Interviewer: The target is a DUF3848 domain-containing protein, with this sequence: MNLEELRRLFCAKITLEYESIHEEMLSKEKEEIYDNAFYIDAVISIYECLLEMSQEMEQEGLKCLILFPNLLTFLYFRWMKKEDSYAEELEDCVKEEIIKMKSAGENVKGR

The starting minibinder is: MSLYEEAIEKIIEILKENFGEDLEIEVDEEENTAYIYKNGEQKAIVDKLEAEDGSGIIVVVLFMEDVLNEELRYRLFKAVLENKEKQEAQ

Modelled complex:
Amino acid sequence: MNLEELRRLFCAKITLEYESIHEEMLSKEKEEIYDNAFYIDAVISIYECLLEMSQEMEQEGLKCLILFPNLLTFLYFRWMKKEDSYAEELEDCVKEEIIKMKSAGENVKGR
Amino acid sequence: MSLYEEAIEKIIEILKENFGEDLEIEVDEEENTAYIYKNGEQKAIVDKLEAEDGSGIIVVVLFMEDVLNEELRYRLFKAVLENKEKQEAQ
């Protein structure tokens, strides 16, 4: 199997996984779908990331991932175990905006 | 019996050991896809994706409640890997 065909099959595999997740989510009640919003968004991001990465991935990388059952969901749980960076980025954003609001208030008062 | 059929039988055996013997298997030969159900609930999809040179891969998809079962995923992965190694040895 040449590298171009391996990429095509890898993309087909993760598309099958994505479509299976999509159908599973759409079968749920509205509230349950809403409660899975973060998972749905993360899976879309992982799927798009893997599609893009596959264009530059070497044969050995593709061979490792293509055989792995439920790669998208597995990567979601691995990513969530490292989720501290997402929460830290949000916290930093909030702190930054607080600093900007304080500076604006100080300029008004100090005049 | 083809290598694909051998792999499917082994994968079904693994699934039956995990979910019980009462699995319903629906085969779509046109798509090279097997759909596995228990009591009307879909538990797995097994697909064969083929390259133009006739080589292929077997893809197994579990549904969300069972994806966290690391032992099941490892056994399925091993079965798919062994099938791929047999295919490459031919």

All structures and binding effects here are computed predictions, not laboratory measurements.

The first swap is F63->R, where the binder's loop phenylalanine rests against target S20 and E24. How does it fare against the start?

Designer: It is predicted to fare better and becomes the baseline. Arginine still lies against target E24 and adds a salt bridge to it, so complementary charge probably helps. Binder V67 and R73 also gain contacts with target F77 and F74, respectively.

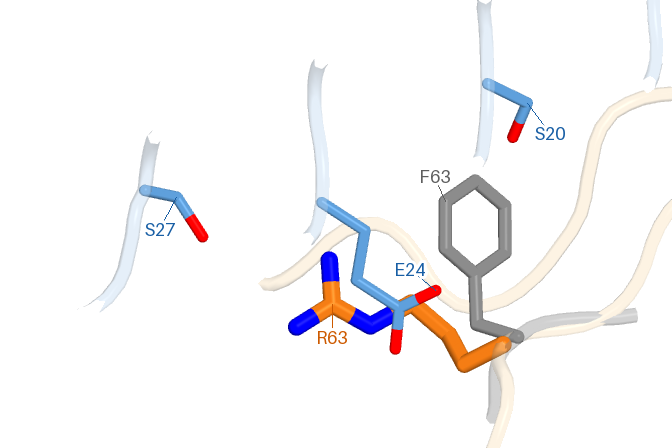
F63->R near target S20, E24 and S27, with the old side chain gray, the new one orange and target residues blue. Dashes in these pictures mark polar contacts in a single prediction; the description keeps to bonds found in a majority of the models.

Interviewer: Would you expect R63->N, replacing that salt-bridging arginine, to destabilise the complex?

Designer: Yes, the complex is likely destabilised, so arginine stays. Short, neutral asparagine only grazes target E24, and the missing salt bridge may explain the decline. Binder V67 also loses target F77.

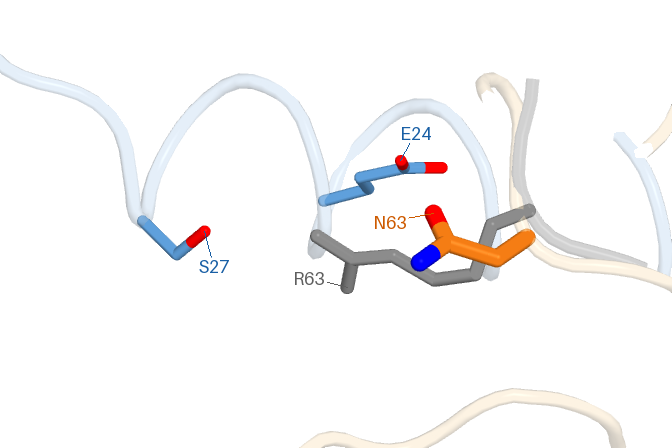
R63->N near target E24 and S27.

Interviewer: Binder V60, on strand 4, only brushes target P69 and N70. Is V60->M likely to hurt the interaction?

Designer: Yes, it is predicted to hurt, so valine stays. Methionine settles against target P69, and binder V61 reaches target S20. Added contacts don't explain a loss, though a longer, flexible side chain may fit poorly here.

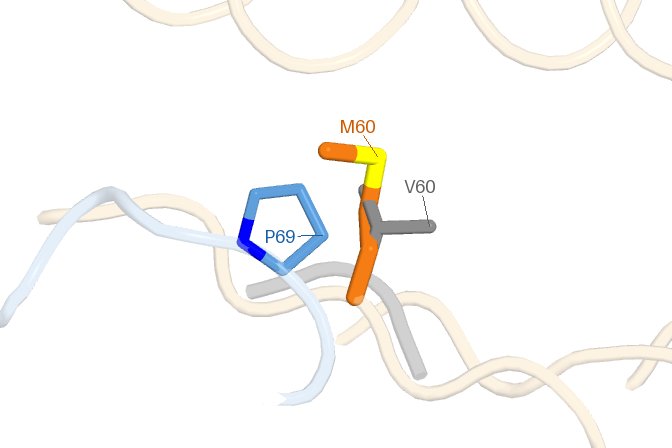
V60->M beside target P69.

Interviewer: Binder V80, in helix 3, leans on target L67. Is V80->P beneficial, detrimental or neutral?

Designer: Strongly detrimental in the prediction, so the baseline stands. Proline still meets target L67, but binder I57 and K84 lose that residue as other contacts shift. Proline lacks the backbone hydrogen needed for helical hydrogen bonding and probably distorts the helix.

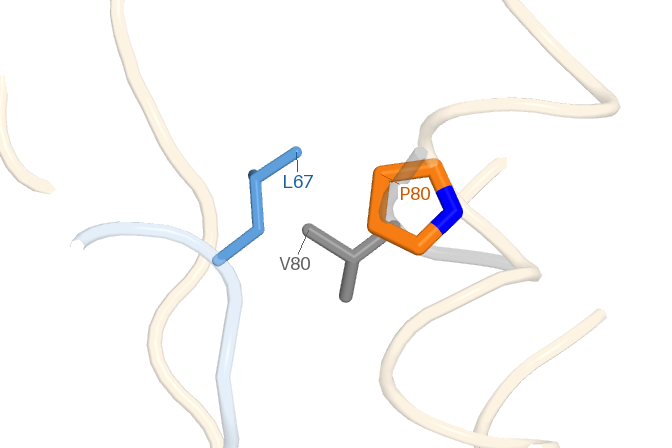
V80->P beside target L67.

Interviewer: I need a binder at least as good as the baseline. Does combining V60->H and V80->W, replacing the valines near target P69 and L67, clear that bar?

Designer: No, it is predicted to fall far short and is dropped. No reliable bound arrangement emerges, so there are no contacts to interpret. The bulky rings may crowd the interface, but neither swap can be blamed alone.

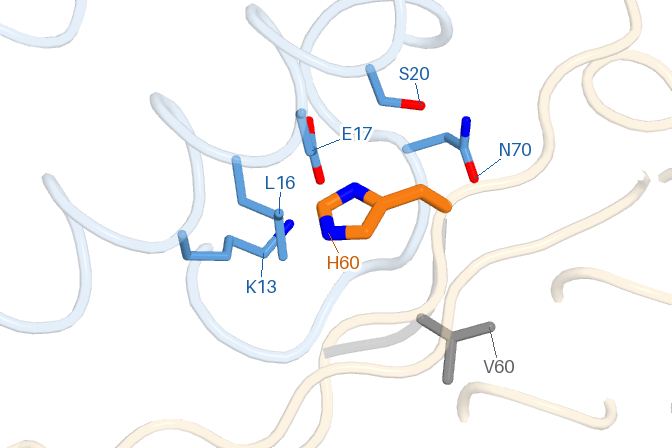
V60->H, overlaid on the earlier design's pose, near target K13, L16, E17, S20 and N70.

Interviewer: Binder loop residue E52 makes a backbone hydrogen bond to target E5, despite their like charges, while L76 in helix 3 grazes target P69. How does E52->Q with L76->R fare?

Designer: Far worse in the prediction, so neither is kept. Glutamine preserves the hydrogen bond, but binder D53 now brings its negative charge near target E5. Arginine finds no stable partner, and binder I57 and F77 lose target L67. Helix 3 may shift, though the swaps' effects can't be separated.

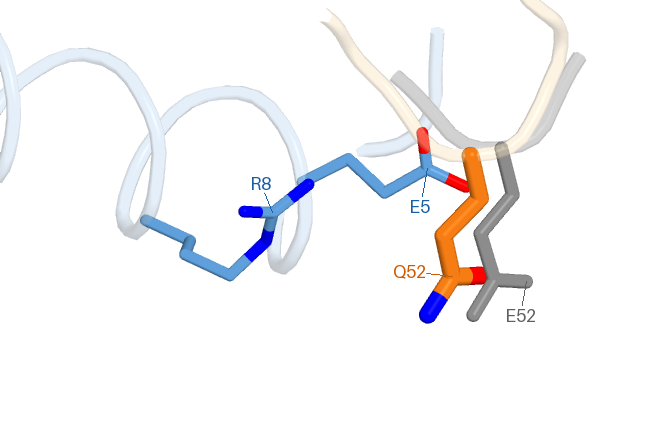
E52->Q near target E5 and R8.

Interviewer: Back at the binder valine touching target L67, would you expect V80->L to destabilise the complex?

Designer: No, the complex is likely stabilised, and this becomes the baseline. Leucine keeps the contact with target L67, although binder I57 loses its own. Leucine suits helices better than valine or proline, and its longer reach may improve the hydrophobic fit.

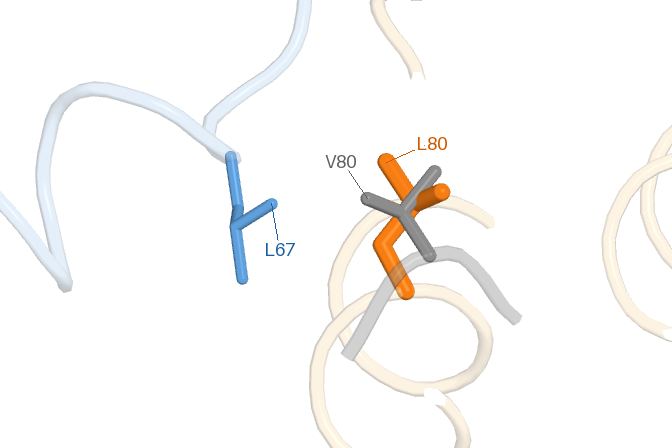
V80->L beside target L67.

Interviewer: One helical turn along, binder K84 also rests on target L67. Is K84->G likely to hurt?

Designer: No, the predicted interaction stays about the same, and the baseline keeps lysine. Glycine makes no lasting target contact, suggesting that this one is dispensable.

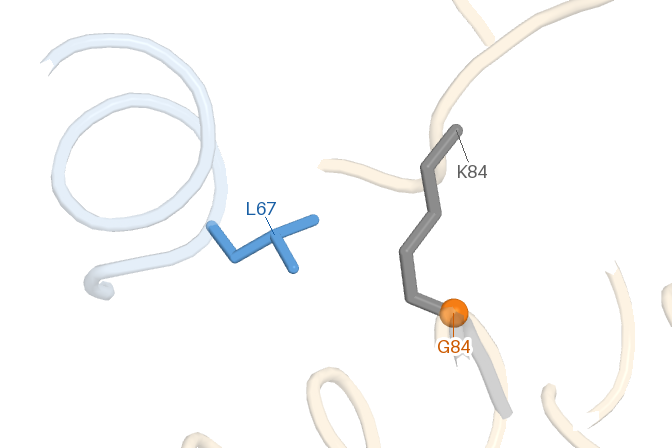
K84->G near target L67.

Interviewer: Binder I45, on strand 3, hardly reaches target S20. Which label fits I45->P: beneficial, detrimental or neutral?

Designer: Neutral, as modelled, so isoleucine stays. Proline is equally peripheral, which may be why it is tolerated. Elsewhere, binder I57 gains target K13 and L67, while binder R73 loses target F74.

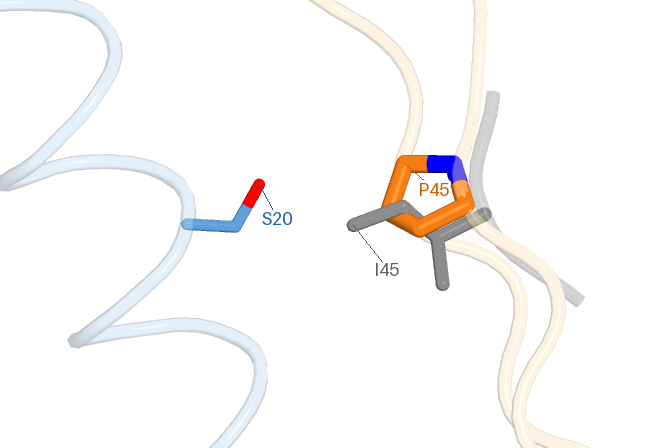
I45->P near target S20.

Interviewer: The binder's F77, in helix 3, sits against the target's L67, F68 and P69 loop. Does F77->W at least match the baseline?

Designer: Yes, it is predicted to surpass it and is carried forward. Tryptophan keeps those contacts and extends to target C64, while binder I57 regains target L67. Fuller coverage of this hydrophobic patch may help, even though binder R63 loses its salt bridge.

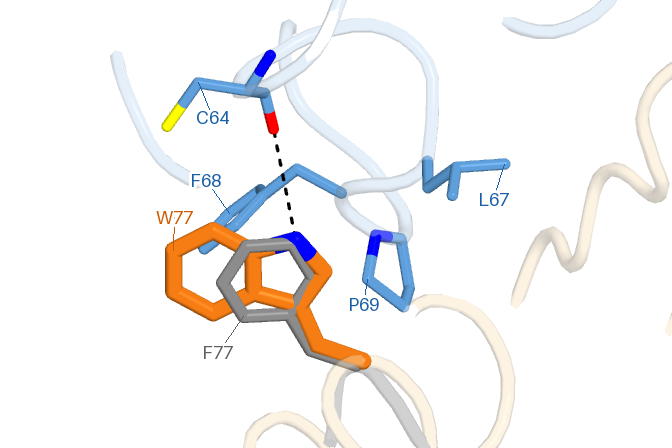
F77->W near target C64, L67, F68 and P69.

Interviewer: Binder V59, on strand 4, contacts target K13 and L16. How does V59->Q fare?

Designer: It is predicted to fare worse, so valine stays. Glutamine touches the same pair and binder R63 recovers its salt bridge, but binder V61 loses target E17. A polar amide probably suits leucine and lysine's hydrocarbon stem less well than strand-favoring valine does.

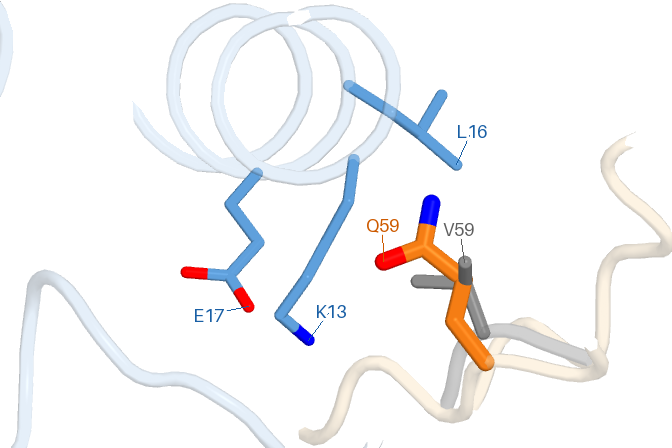
V59->Q near target K13, L16 and E17.

Interviewer: Binder G56, on the same strand, has only glancing contact with target M1. Would you expect G56->Y to destabilise the complex?

Designer: No, it is expected to stabilise it, giving a new baseline. Tyrosine also only skims target M1, so local contacts don't explain the gain. The salt bridge from binder R63 to target E24 returns, but it also returns with V59->Q, so it is no guarantee of improvement.

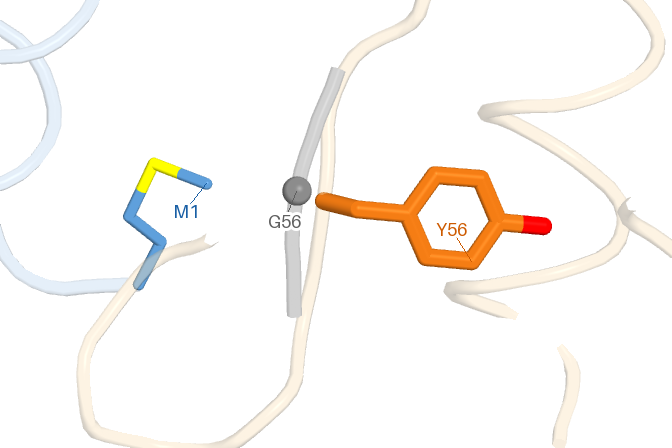
G56->Y near target M1.

Interviewer: Binder V67, in helix 2, nestles against target N70, T73 and F77. Is V67->N likely to hurt?

Designer: No, predicted binding is about unchanged, and valine stays. Asparagine keeps target N70 and T73, polar neighbors that may accommodate an amide. Both it and binder M64 lose target F77, perhaps offset by binder R73 reaching target F68 and P69.

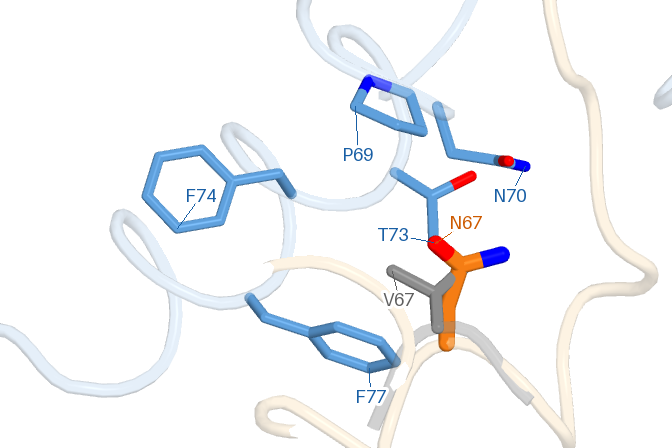
V67->N near target P69, N70, T73, F74 and F77.

Interviewer: Binder D47, on strand 3, touches target L16, and binder W77 covers target L67, F68 and P69. Is D47->K with W77->H beneficial, detrimental or neutral?

Designer: Beneficial, by prediction, and both enter the baseline. Each new residue keeps the same partners, so contacts don't explain the gain. Lysine's hydrocarbon stem may suit target L16 better than aspartate does, and histidine still offers the loop a ring, but neither earns separate credit.

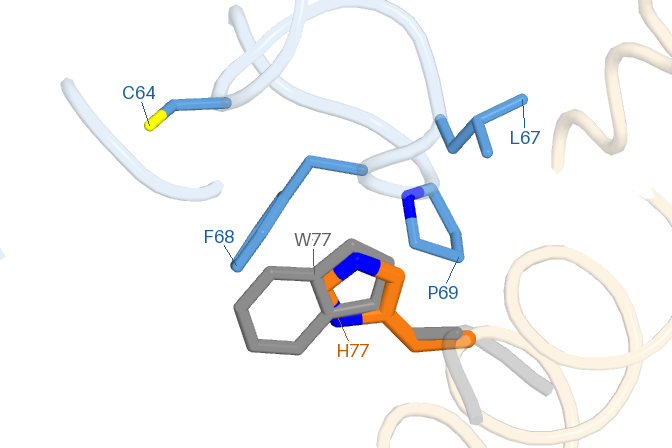
W77->H near target C64, L67, F68 and P69.

Interviewer: Binder M64, in helix 2, makes a backbone hydrogen bond to target E24 and touches target Y39 and F77. Is M64->Y at least as good as the baseline?

Designer: Yes, it roughly matches it in the prediction, so methionine stays. Tyrosine preserves those interactions and adds target T73. This aromatic patch seems to accept either large side chain.

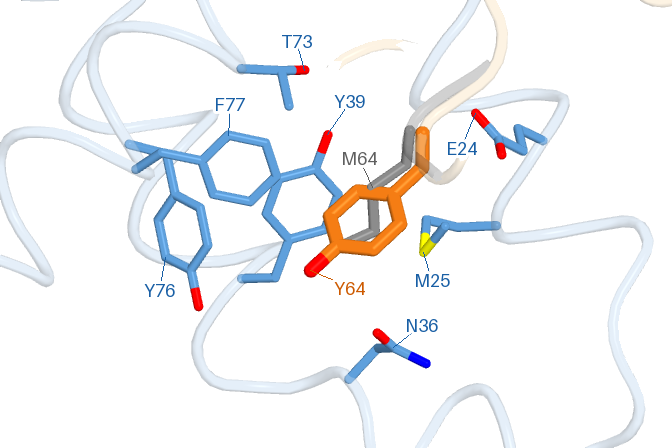
M64->Y near target E24, Y39, T73 and F77.

Interviewer: Binder I57, on strand 4, lies against target L9, I66 and L67. How does I57->F fare?

Designer: About equally, as modelled, so isoleucine remains. The ring additionally reaches target M1, L6 and K63, and binder E88 forms a salt bridge with that lysine. However, binder E50 loses its hydrogen bond to target R8, and binder V59 and H77 lose target L16 and L67, respectively. Gains and losses may cancel.

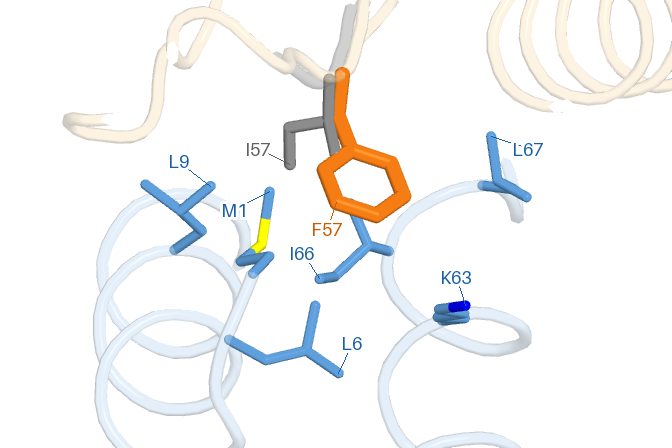
I57->F near target M1, L6, L9, K63, I66 and L67.

Interviewer: Binder L62, also on strand 4, makes a backbone hydrogen bond to target N70. Would you expect L62->Q to destabilise the complex?

Designer: No, predicted stability stays about the same, and leucine is retained. Glutamine keeps that bond, lies against target N70 and adds another hydrogen bond to it. The new bond may merely repay the cost of shedding water.

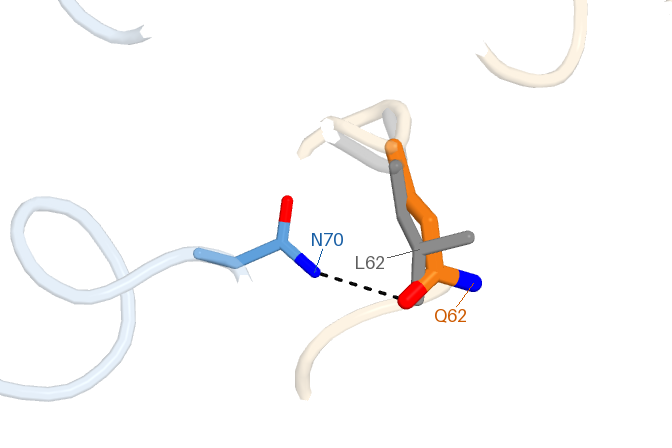
L62->Q beside target N70.

Interviewer: Which design comes out best overall?

Designer: The one carrying D47->K, G56->Y, F63->R, F77->H and V80->L, which is predicted to bind far better than the start. Its sequence is: MSLYEEAIEKIIEILKENFGEDLEIEVDEEENTAYIYKNGEQKAIVKKLEAEDGSYIIVVVLRMEDVLNEELRYRLHKALLENKEKQEAQ

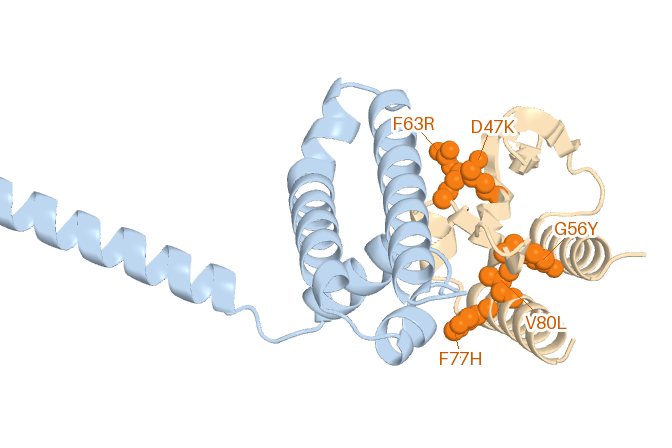
The final complex, with the target pale blue, the binder pale orange and side chains that differ from the start as orange spheres.

Interviewer: What does this target want from a binder?

Designer: The predictions favor a hydrophobic strand face, with binder I57, V59 and V61 covering target L9, L16, I66 and L67. Backbone hydrogen bonds from binder positions 50, 52, 62 and 64 flank that face. Helix 3 does best with leucine at 80 and a ring at 77 against the target's L67 to P69 loop. Tryptophan improves on phenylalanine there, and histidine does well when paired with lysine at 47.

They also favor arginine at binder 63, facing target E24, and tyrosine at binder 56, for unclear reasons. Binder 64 accepts methionine or tyrosine, while 45, 57, 62, 67 and 84 tolerate the swaps described without benefit.

In the binder, the predictions argue against proline at 80, glutamine at 59, methionine at 60 and asparagine at 63, as well as V60->H with V80->W and E52->Q with L76->R. Extra contacts alone do not reliably improve predicted binding.